# Reshaping a nanobody against a Bacillaceae glutaredoxin domain

The surface covered by our nanobody combined loops with one side of a helix, mixing hydrophobic patches with polar and charged groups. It belonged to a glutaredoxin domain-containing protein from Bacillaceae. Every structure and binding effect here was inferred by computation, and none was observed experimentally.

Target: MKKNYGVTVFTMPHCPACINLKKWLIKENITFTEKDIIKDLKAQKEFEDLSLKYTPTIFIENGEETHKFIGAPIKELEKILLSESSSK

Starting nanobody: EVQLVESGGGLVQPGGSLRLSCAASDYDGSIKLMGWYRQAPGKGREFVAAIYFVNDPEYADSVKGRFTISRDNSKNTVYLQMNSLRAEDTAVYYCAAIRNWIGGRLYWGQGTQVTVSS

Backbone model:
């Protein structure tokens, strides 16, 4: 199930955790923006400016909060993206 | 620090071929990805091709089918075979590398000029 949120994922090619995360997001019909740090040099600059160290890194925004996760922590993502209330 | 040494640029006619090489030196074995970017006069630098250590390449749509990236796993050397060259391929070609398993900043070579001119 979907919630009212914005989802952004920093990725790179041939990253197994990135592939798994995207596969799960697609399966759950969650709309997301992919920022490929290899193919998109604007994404690479943003990645560096935010001092990020890992792909995948996922940001979830719901108008009040921003959640940041590293890797593909599906159970934690389910709690935010698929629960009935995520205003927390 | 990673140092990247590029070679193979030059002047070629449309429809011709060139092969670029890039070798990583002073490296400690942590390079995860190597690739090529290019910058035409008056334009931003753009992605061309990249390859992981295990030879799983990625290409920009504009070069797919014409360019082939390959890697010598024993020497951290990457090659770009450029076939069916067009005037639009004229640019400075930059080798790039990422050291970390988990992502990180790109390291850049100094670039090699490719000019496609009739």
């Amino acid at each position: 199930m979907k919630k009212n949120y914005g989802v952004t994922v920093f990725t790179m090619p041939h990253c197994p955790a990135c592939i798994n995360l995207k596969k799960w997001l697609i399966k759950e019909n969650i709309t997301f923006t992919e920022k490929d740090i290899i193919k998109d040099l604007k994404a690479q600059k943003e990645f560096e400016d935010l001092s990020l160290k890992y792909t995948p890194t996922i940001f979830i925004e719901n108008g009040e909060e921003t959640h940041k996760f590293i890797g593909a922590p599906i159970k934690e993502l389910e709690k935010i993206l698929l629960s009935e209330s995520s205003s927390k | 620090e990673v140092q990247l040494v590029e070679s193979g640029g030059g002047l070629v006619q449309p429809g011709g071929s060139l092969r670029l090489s890039c070798a990583a030196s002073d490296y400690d074995g942590s390079i995860k990805l190597m690739g090529w970017y290019r910058q035409a006069p008056g334009k931003g630098r753009e992605f061309v091709a990249a390859i992981y250590f295990v030879n799983d390449p990625e290409y920009a749509d504009s070069v797919k089918g014409r360019f082939t990236i390959s890697r010598d796993n024993s020497k951290n050397t990457v090659y770009l075979q450029m076939n069916s060259l067009r005037a639009e391929d004229t640019a400075v070609y930059y080798c790039a590398a990422i050291r970390n398993w988990i992502g990180g900043r790109l390291y850049w070579g100094q670039g090699t000029q490719v000019t496609v001119s009739s």

Numbering ran sequentially along each chain, without an antibody scheme. At the start, the binder's framework rested against target Ile38, Lys39 and Leu41. Among its binding loops, CDR1 touched target Ile38, CDR2 gathered around His14, and CDR3 stretched from Met12 to Gln44, Tyr54 and Thr55. Each mutant was compared with the parent sequence, the best design up to that point.

## 1. Positions 33, 56 and 106

We began with leucine 33 to phenylalanine, aspartate 56 to tyrosine and leucine 106 to isoleucine, one in each CDR. The mutant performed comparably in silico and was not kept. All three positions retained their packing partners, but Tyr56 lacked the aspartate's hydrogen bonds to target His14. Binder Ile102 left target Tyr54 and Thr55, perhaps offset by binder Trp101 reaching Met12 and His14.

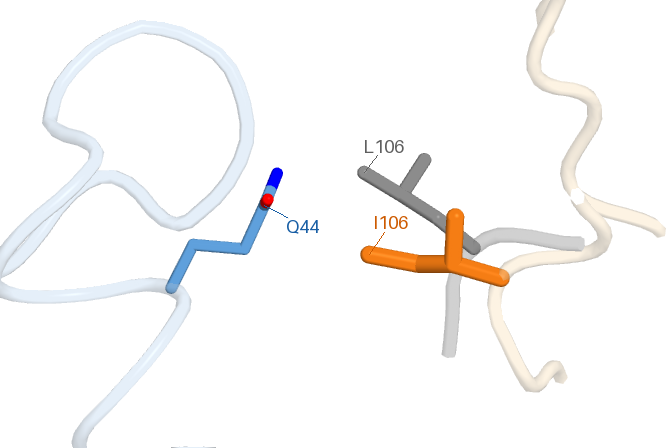
Leucine 106 to isoleucine beside target Gln44, with the old binder overlaid on the new pose, the old side chain gray, the new orange and the target blue. Only one of the repeated predictions is pictured each time, with dashes for its possible hydrogen bonds; the text follows the consensus of the predictions, so the two can differ.

## 2. Positions 32, 52 and 105

With lysine 32 to glycine, tyrosine 52 to histidine and arginine 105 to asparagine, we had an expected weaker binder. Of the original residues, only Tyr52 had a firm contact, against target His14. No reliable complex emerged to show which mutation mattered.

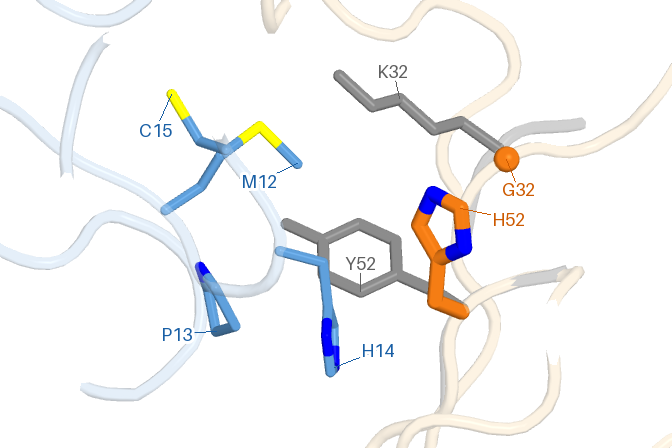
Tyrosine 52 to histidine and lysine 32 to glycine, near target Met12 and His14.

## 3. Positions 50, 98 and 106

Alanine 50 to glutamine, isoleucine 98 to leucine and leucine 106 to tryptophan together underperformed in silico. The original residues had lain by target Ile38, Met12 and Gln44. The bulkier glutamine or tryptophan may have crowded this area, although the mutant's placement was uncertain.

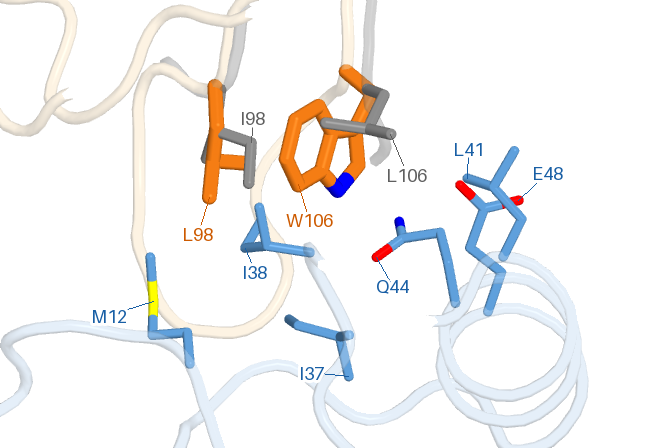
Leucine 106 to tryptophan and isoleucine 98 to leucine, overlaid on the parent's pose near target Met12, Ile38 and Gln44.

## 4. Positions 102, 104 and 106

Within CDR3, isoleucine 102 to leucine, glycine 104 to glutamine and leucine 106 to valine were expected to give a weaker binder. The parent's Ile102 had packed against target Tyr54 and shared a backbone hydrogen bond with Thr55. The mutant found no dependable position, possibly because replacing the flexible glycine disturbed the loop.

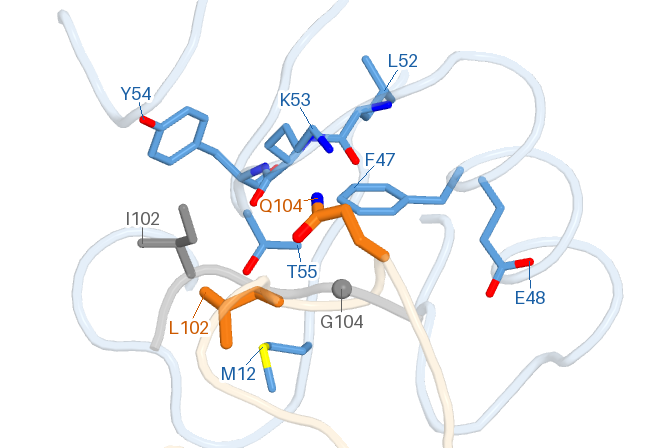
Isoleucine 102 to leucine and glycine 104 to glutamine, overlaid on the parent's pose near target Phe47, Tyr54 and Thr55.

## 5. Positions 33, 52 and 56

Next came leucine 33 to histidine, tyrosine 52 to lysine and aspartate 56 to glycine, which underperformed in silico. The complex could not be modelled convincingly. Putting a polar ring beside target Ile38 while altering two neighbors of target His14 may have been costly.

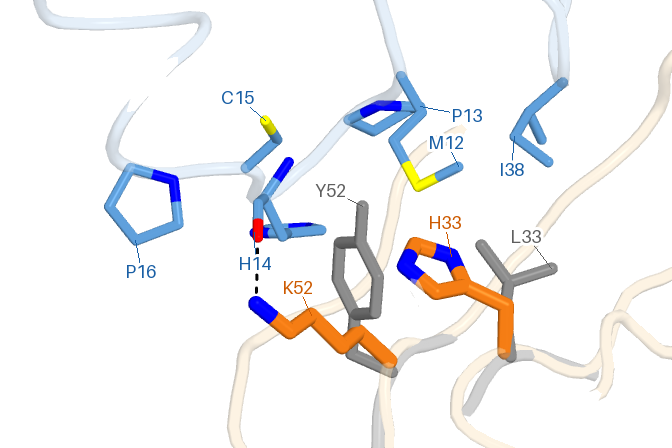
Tyrosine 52 to lysine and leucine 33 to histidine, near target His14 and Ile38.

## 6. Position 52

Tyrosine 52 to threonine, alone in CDR2, outperformed the parent sequence in silico and replaced it. Both side chains packed against target His14, so the contacts did not explain the gain. A compact residue may simply have fitted more comfortably.

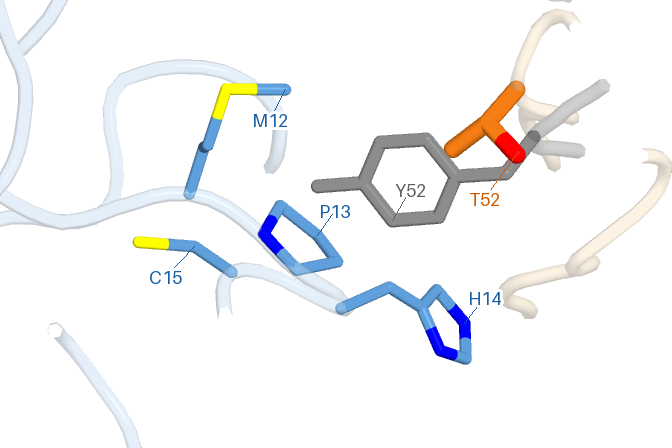
Tyrosine 52 to threonine, beside target Pro13 and His14.

## 7. Positions 33, 52 and 103

Leucine 33 to proline, threonine 52 to alanine and glycine 103 to serine produced what was expected to be a much weaker binder. Its orientation was unresolved. Proline could have distorted CDR1 beside target Ile38, and alanine offered less surface to His14.

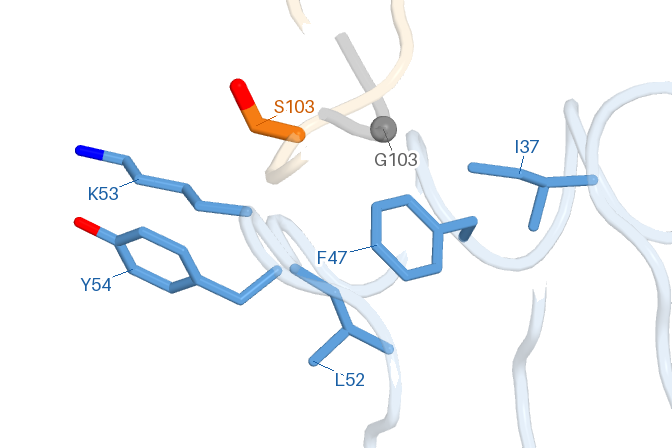
Glycine 103 to serine, overlaid on the parent's pose near target Ile37 and Lys53.

## 8. Position 56

Aspartate 56 to lysine left performance about level in silico, and the parent sequence stayed. By now Asp56 only packed against target His14, and lysine did the same. Charge apparently mattered little here.

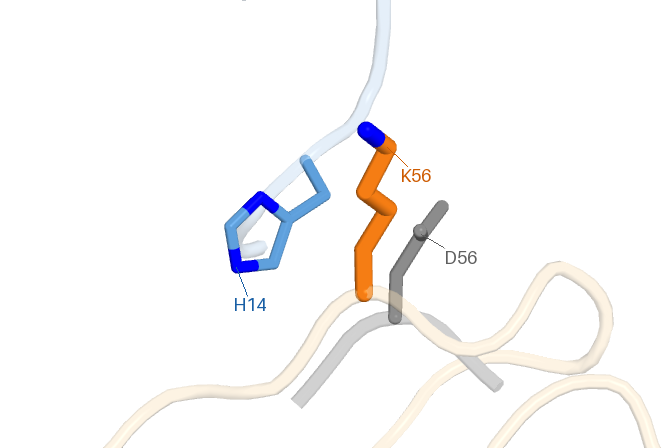
Aspartate 56 to lysine, beside target His14.

## 9. Positions 31, 101 and 103

Combining isoleucine 31 to leucine, tryptophan 101 to serine and glycine 103 to aspartate gave an expected stronger binder, our new parent sequence. Position 31 stayed out of contact, while Ser101 grazed target Tyr54 and Asp103 brushed Lys53. Elsewhere, binder Lys32 gained packing against target Met12, and the backbone of binder Leu106 hydrogen-bonded to target Glu48. The benefit may therefore have been indirect.

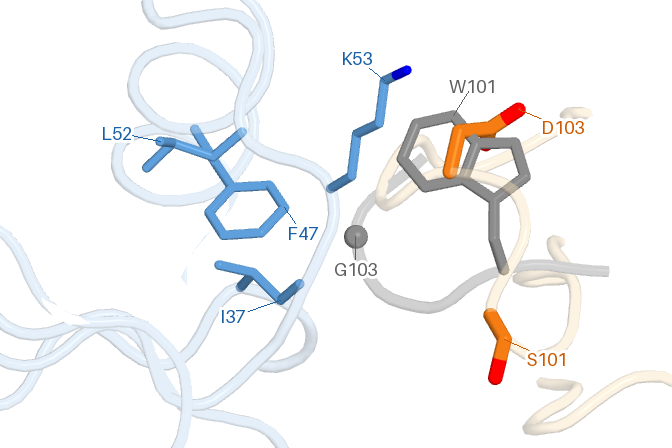
Tryptophan 101 to serine and glycine 103 to aspartate, near target Phe47 and Lys53.

## 10. Positions 58, 101 and 106

The mutant carrying glutamate 58 to aspartate, serine 101 to proline and leucine 106 to isoleucine underperformed badly in silico. In CDR2, Glu58 had packed against target Pro13, hydrogen-bonded to His14 and formed a salt bridge with Lys39. Aspartate may have missed these partners, or proline may have strained CDR3, but no trustworthy structure settled it.

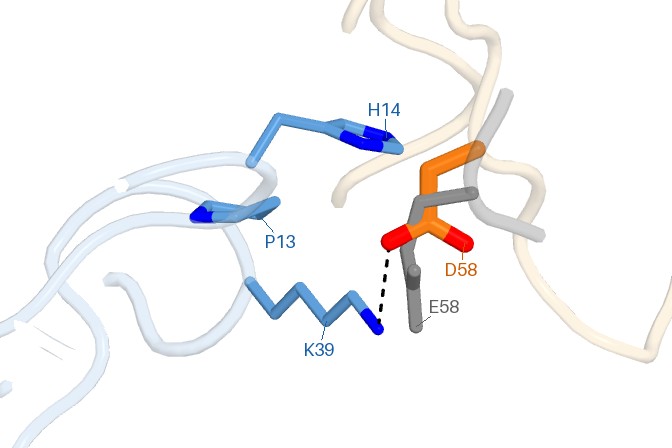
Glutamate 58 to aspartate, near target Pro13, His14 and Lys39.

## 11. Positions 50, 103 and 105

A weaker binder was expected from alanine 50 to phenylalanine, aspartate 103 to arginine and arginine 105 to isoleucine. Phe50 gained packing against target Pro13, Ile38 and Lys39, and Arg103 reached Tyr54, but position 105 left Glu48. The binder shifted, separating its framework Phe47 from target Ile38 and its Glu58 from Pro13. The new contacts seemed to come at the expense of established ones.

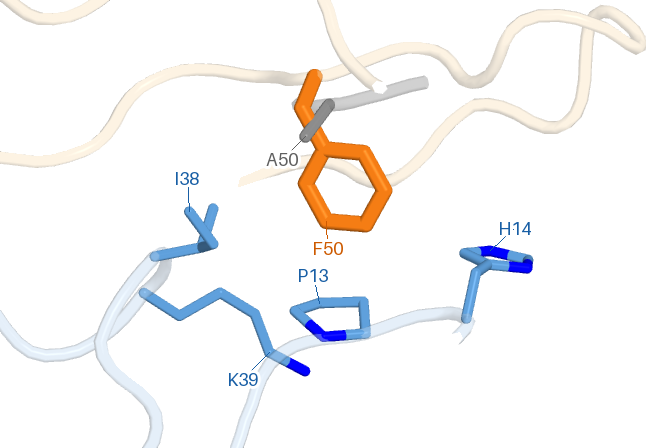
Alanine 50 to phenylalanine, near target Pro13, Ile38 and Lys39.

## 12. Positions 58, 102 and 106

Glutamate 58 to methionine, isoleucine 102 to leucine and leucine 106 to lysine underperformed by a wide margin in silico. With the binding mode uncertain, we could only suspect methionine's poor hydrogen bonding to target His14, or lysine's charge where leucine had packed against Gln44.

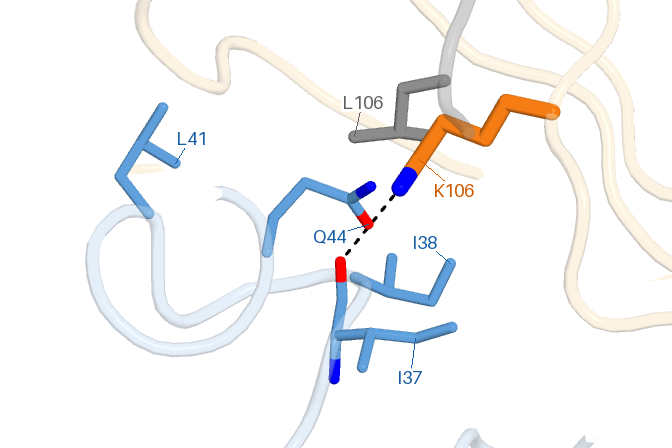
Leucine 106 to lysine, near target Ile37, Ile38 and Gln44.

## 13. Positions 56, 58 and 106

After aspartate 56 to serine, glutamate 58 to aspartate and leucine 106 to tyrosine, the mutant was expected to be a far weaker binder. It could not be placed reliably. Asp58 again accompanied a steep decline, suggesting a poor fit beside target His14, though it was never tested alone.

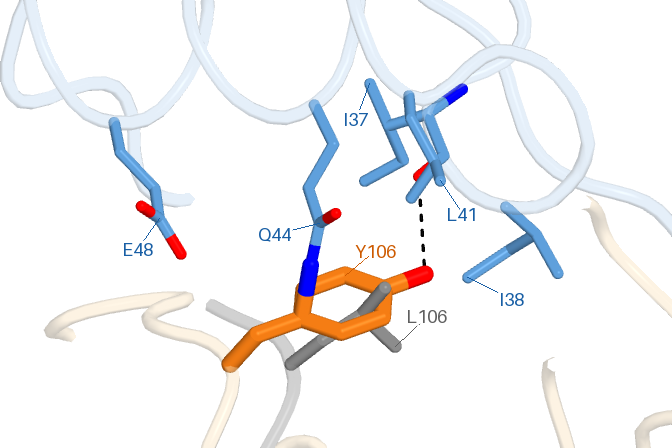
Leucine 106 to tyrosine, near target Ile37, Gln44 and Glu48.

## 14. Positions 56 and 106

Aspartate 56 to leucine with leucine 106 to phenylalanine outperformed in silico and became the parent sequence. Leu56 still packed against target His14. Phe106 preserved the contacts with target Gln44 and Glu48 and also reached Ile37 and Ile38, although binder Gly104 lost a hydrogen bond to Gln44. A nonpolar ring plausibly suited those isoleucines, but the two mutations were not separated.

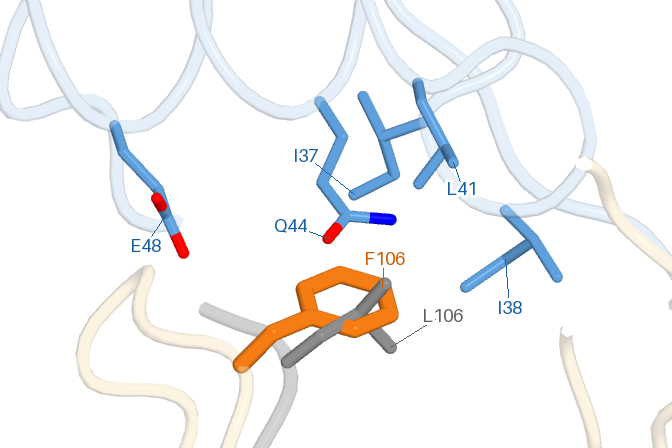
Leucine 106 to phenylalanine, near target Ile37, Ile38 and Gln44.

## 15. Positions 58, 98 and 101

Glutamate 58 to threonine, isoleucine 98 to leucine and serine 101 to leucine yielded an expected stronger binder, and all were carried forward. Thr58 gave up the salt bridge to target Lys39 but held Pro13 and the His14 hydrogen bond. Leu98 merely skimmed target Met12. Where serine had made no lasting contact, Leu101 packed against target Phe47 and Tyr54, and Leu56 added a backbone hydrogen bond to His14. These gains may have outweighed the lost charge pair.

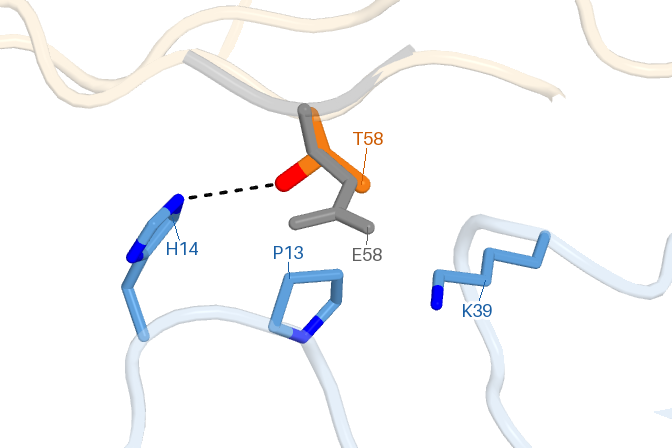
Glutamate 58 to threonine, near target Pro13, His14 and Lys39.

## 16. Positions 33 and 101

Leucine 33 to arginine with leucine 101 to tyrosine underperformed sharply in silico and was dropped. No credible complex was predicted. Arginine brought charge toward hydrophobic target Ile38, while tyrosine may have fitted poorly against target Phe47 and Tyr54.

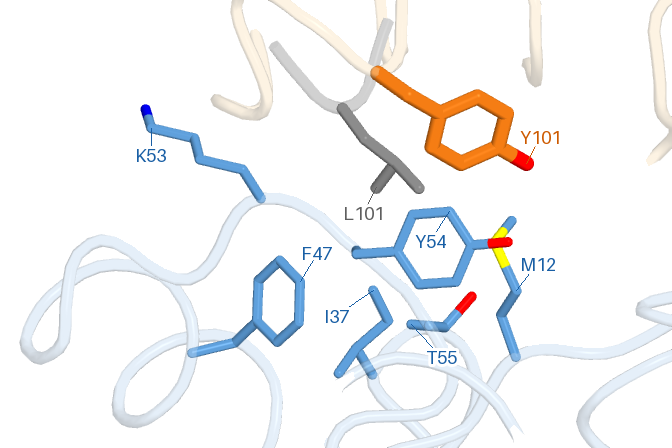
Leucine 101 to tyrosine, overlaid on the parent's pose near target Phe47 and Tyr54.

## What the predictions favored

Mutant 15 was the best overall. It was expected to be a much stronger binder than the starting design, with moderate confidence in its modelled interface.

Final nanobody: EVQLVESGGGLVQPGGSLRLSCAASDYDGSLKLMGWYRQAPGKGREFVAAITFVNLPTYADSVKGRFTISRDNSKNTVYLQMNSLRAEDTAVYYCAALRNLIDGRFYWGQGTQVTVSS

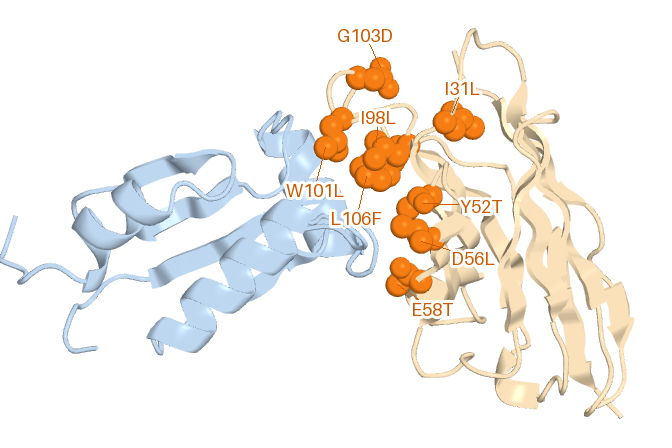
The final complex, with the target pale blue, the binder pale orange and side chains differing from the start as orange spheres.

Around target His14, the predictions favored a compact threonine at binder position 52 and another at 58 for hydrogen bonding. Position 56 tolerated varied side chains, and the salt bridge to target Lys39 appeared dispensable.

Elsewhere they favored hydrophobic packing: binder Leu33 on target Ile38, Phe106 across Ile37, Ile38 and Gln44, and Leu101 against target Phe47 and Tyr54. The unchanged framework residues Tyr37, Arg45, Phe47 and Trp108 covered target Ile38, Lys39 and Leu41.

They argued against polar residues or proline at binder position 33, bulk at 50, and aspartate or methionine at 58. Those warnings remained tentative, because each such mutation arrived with others.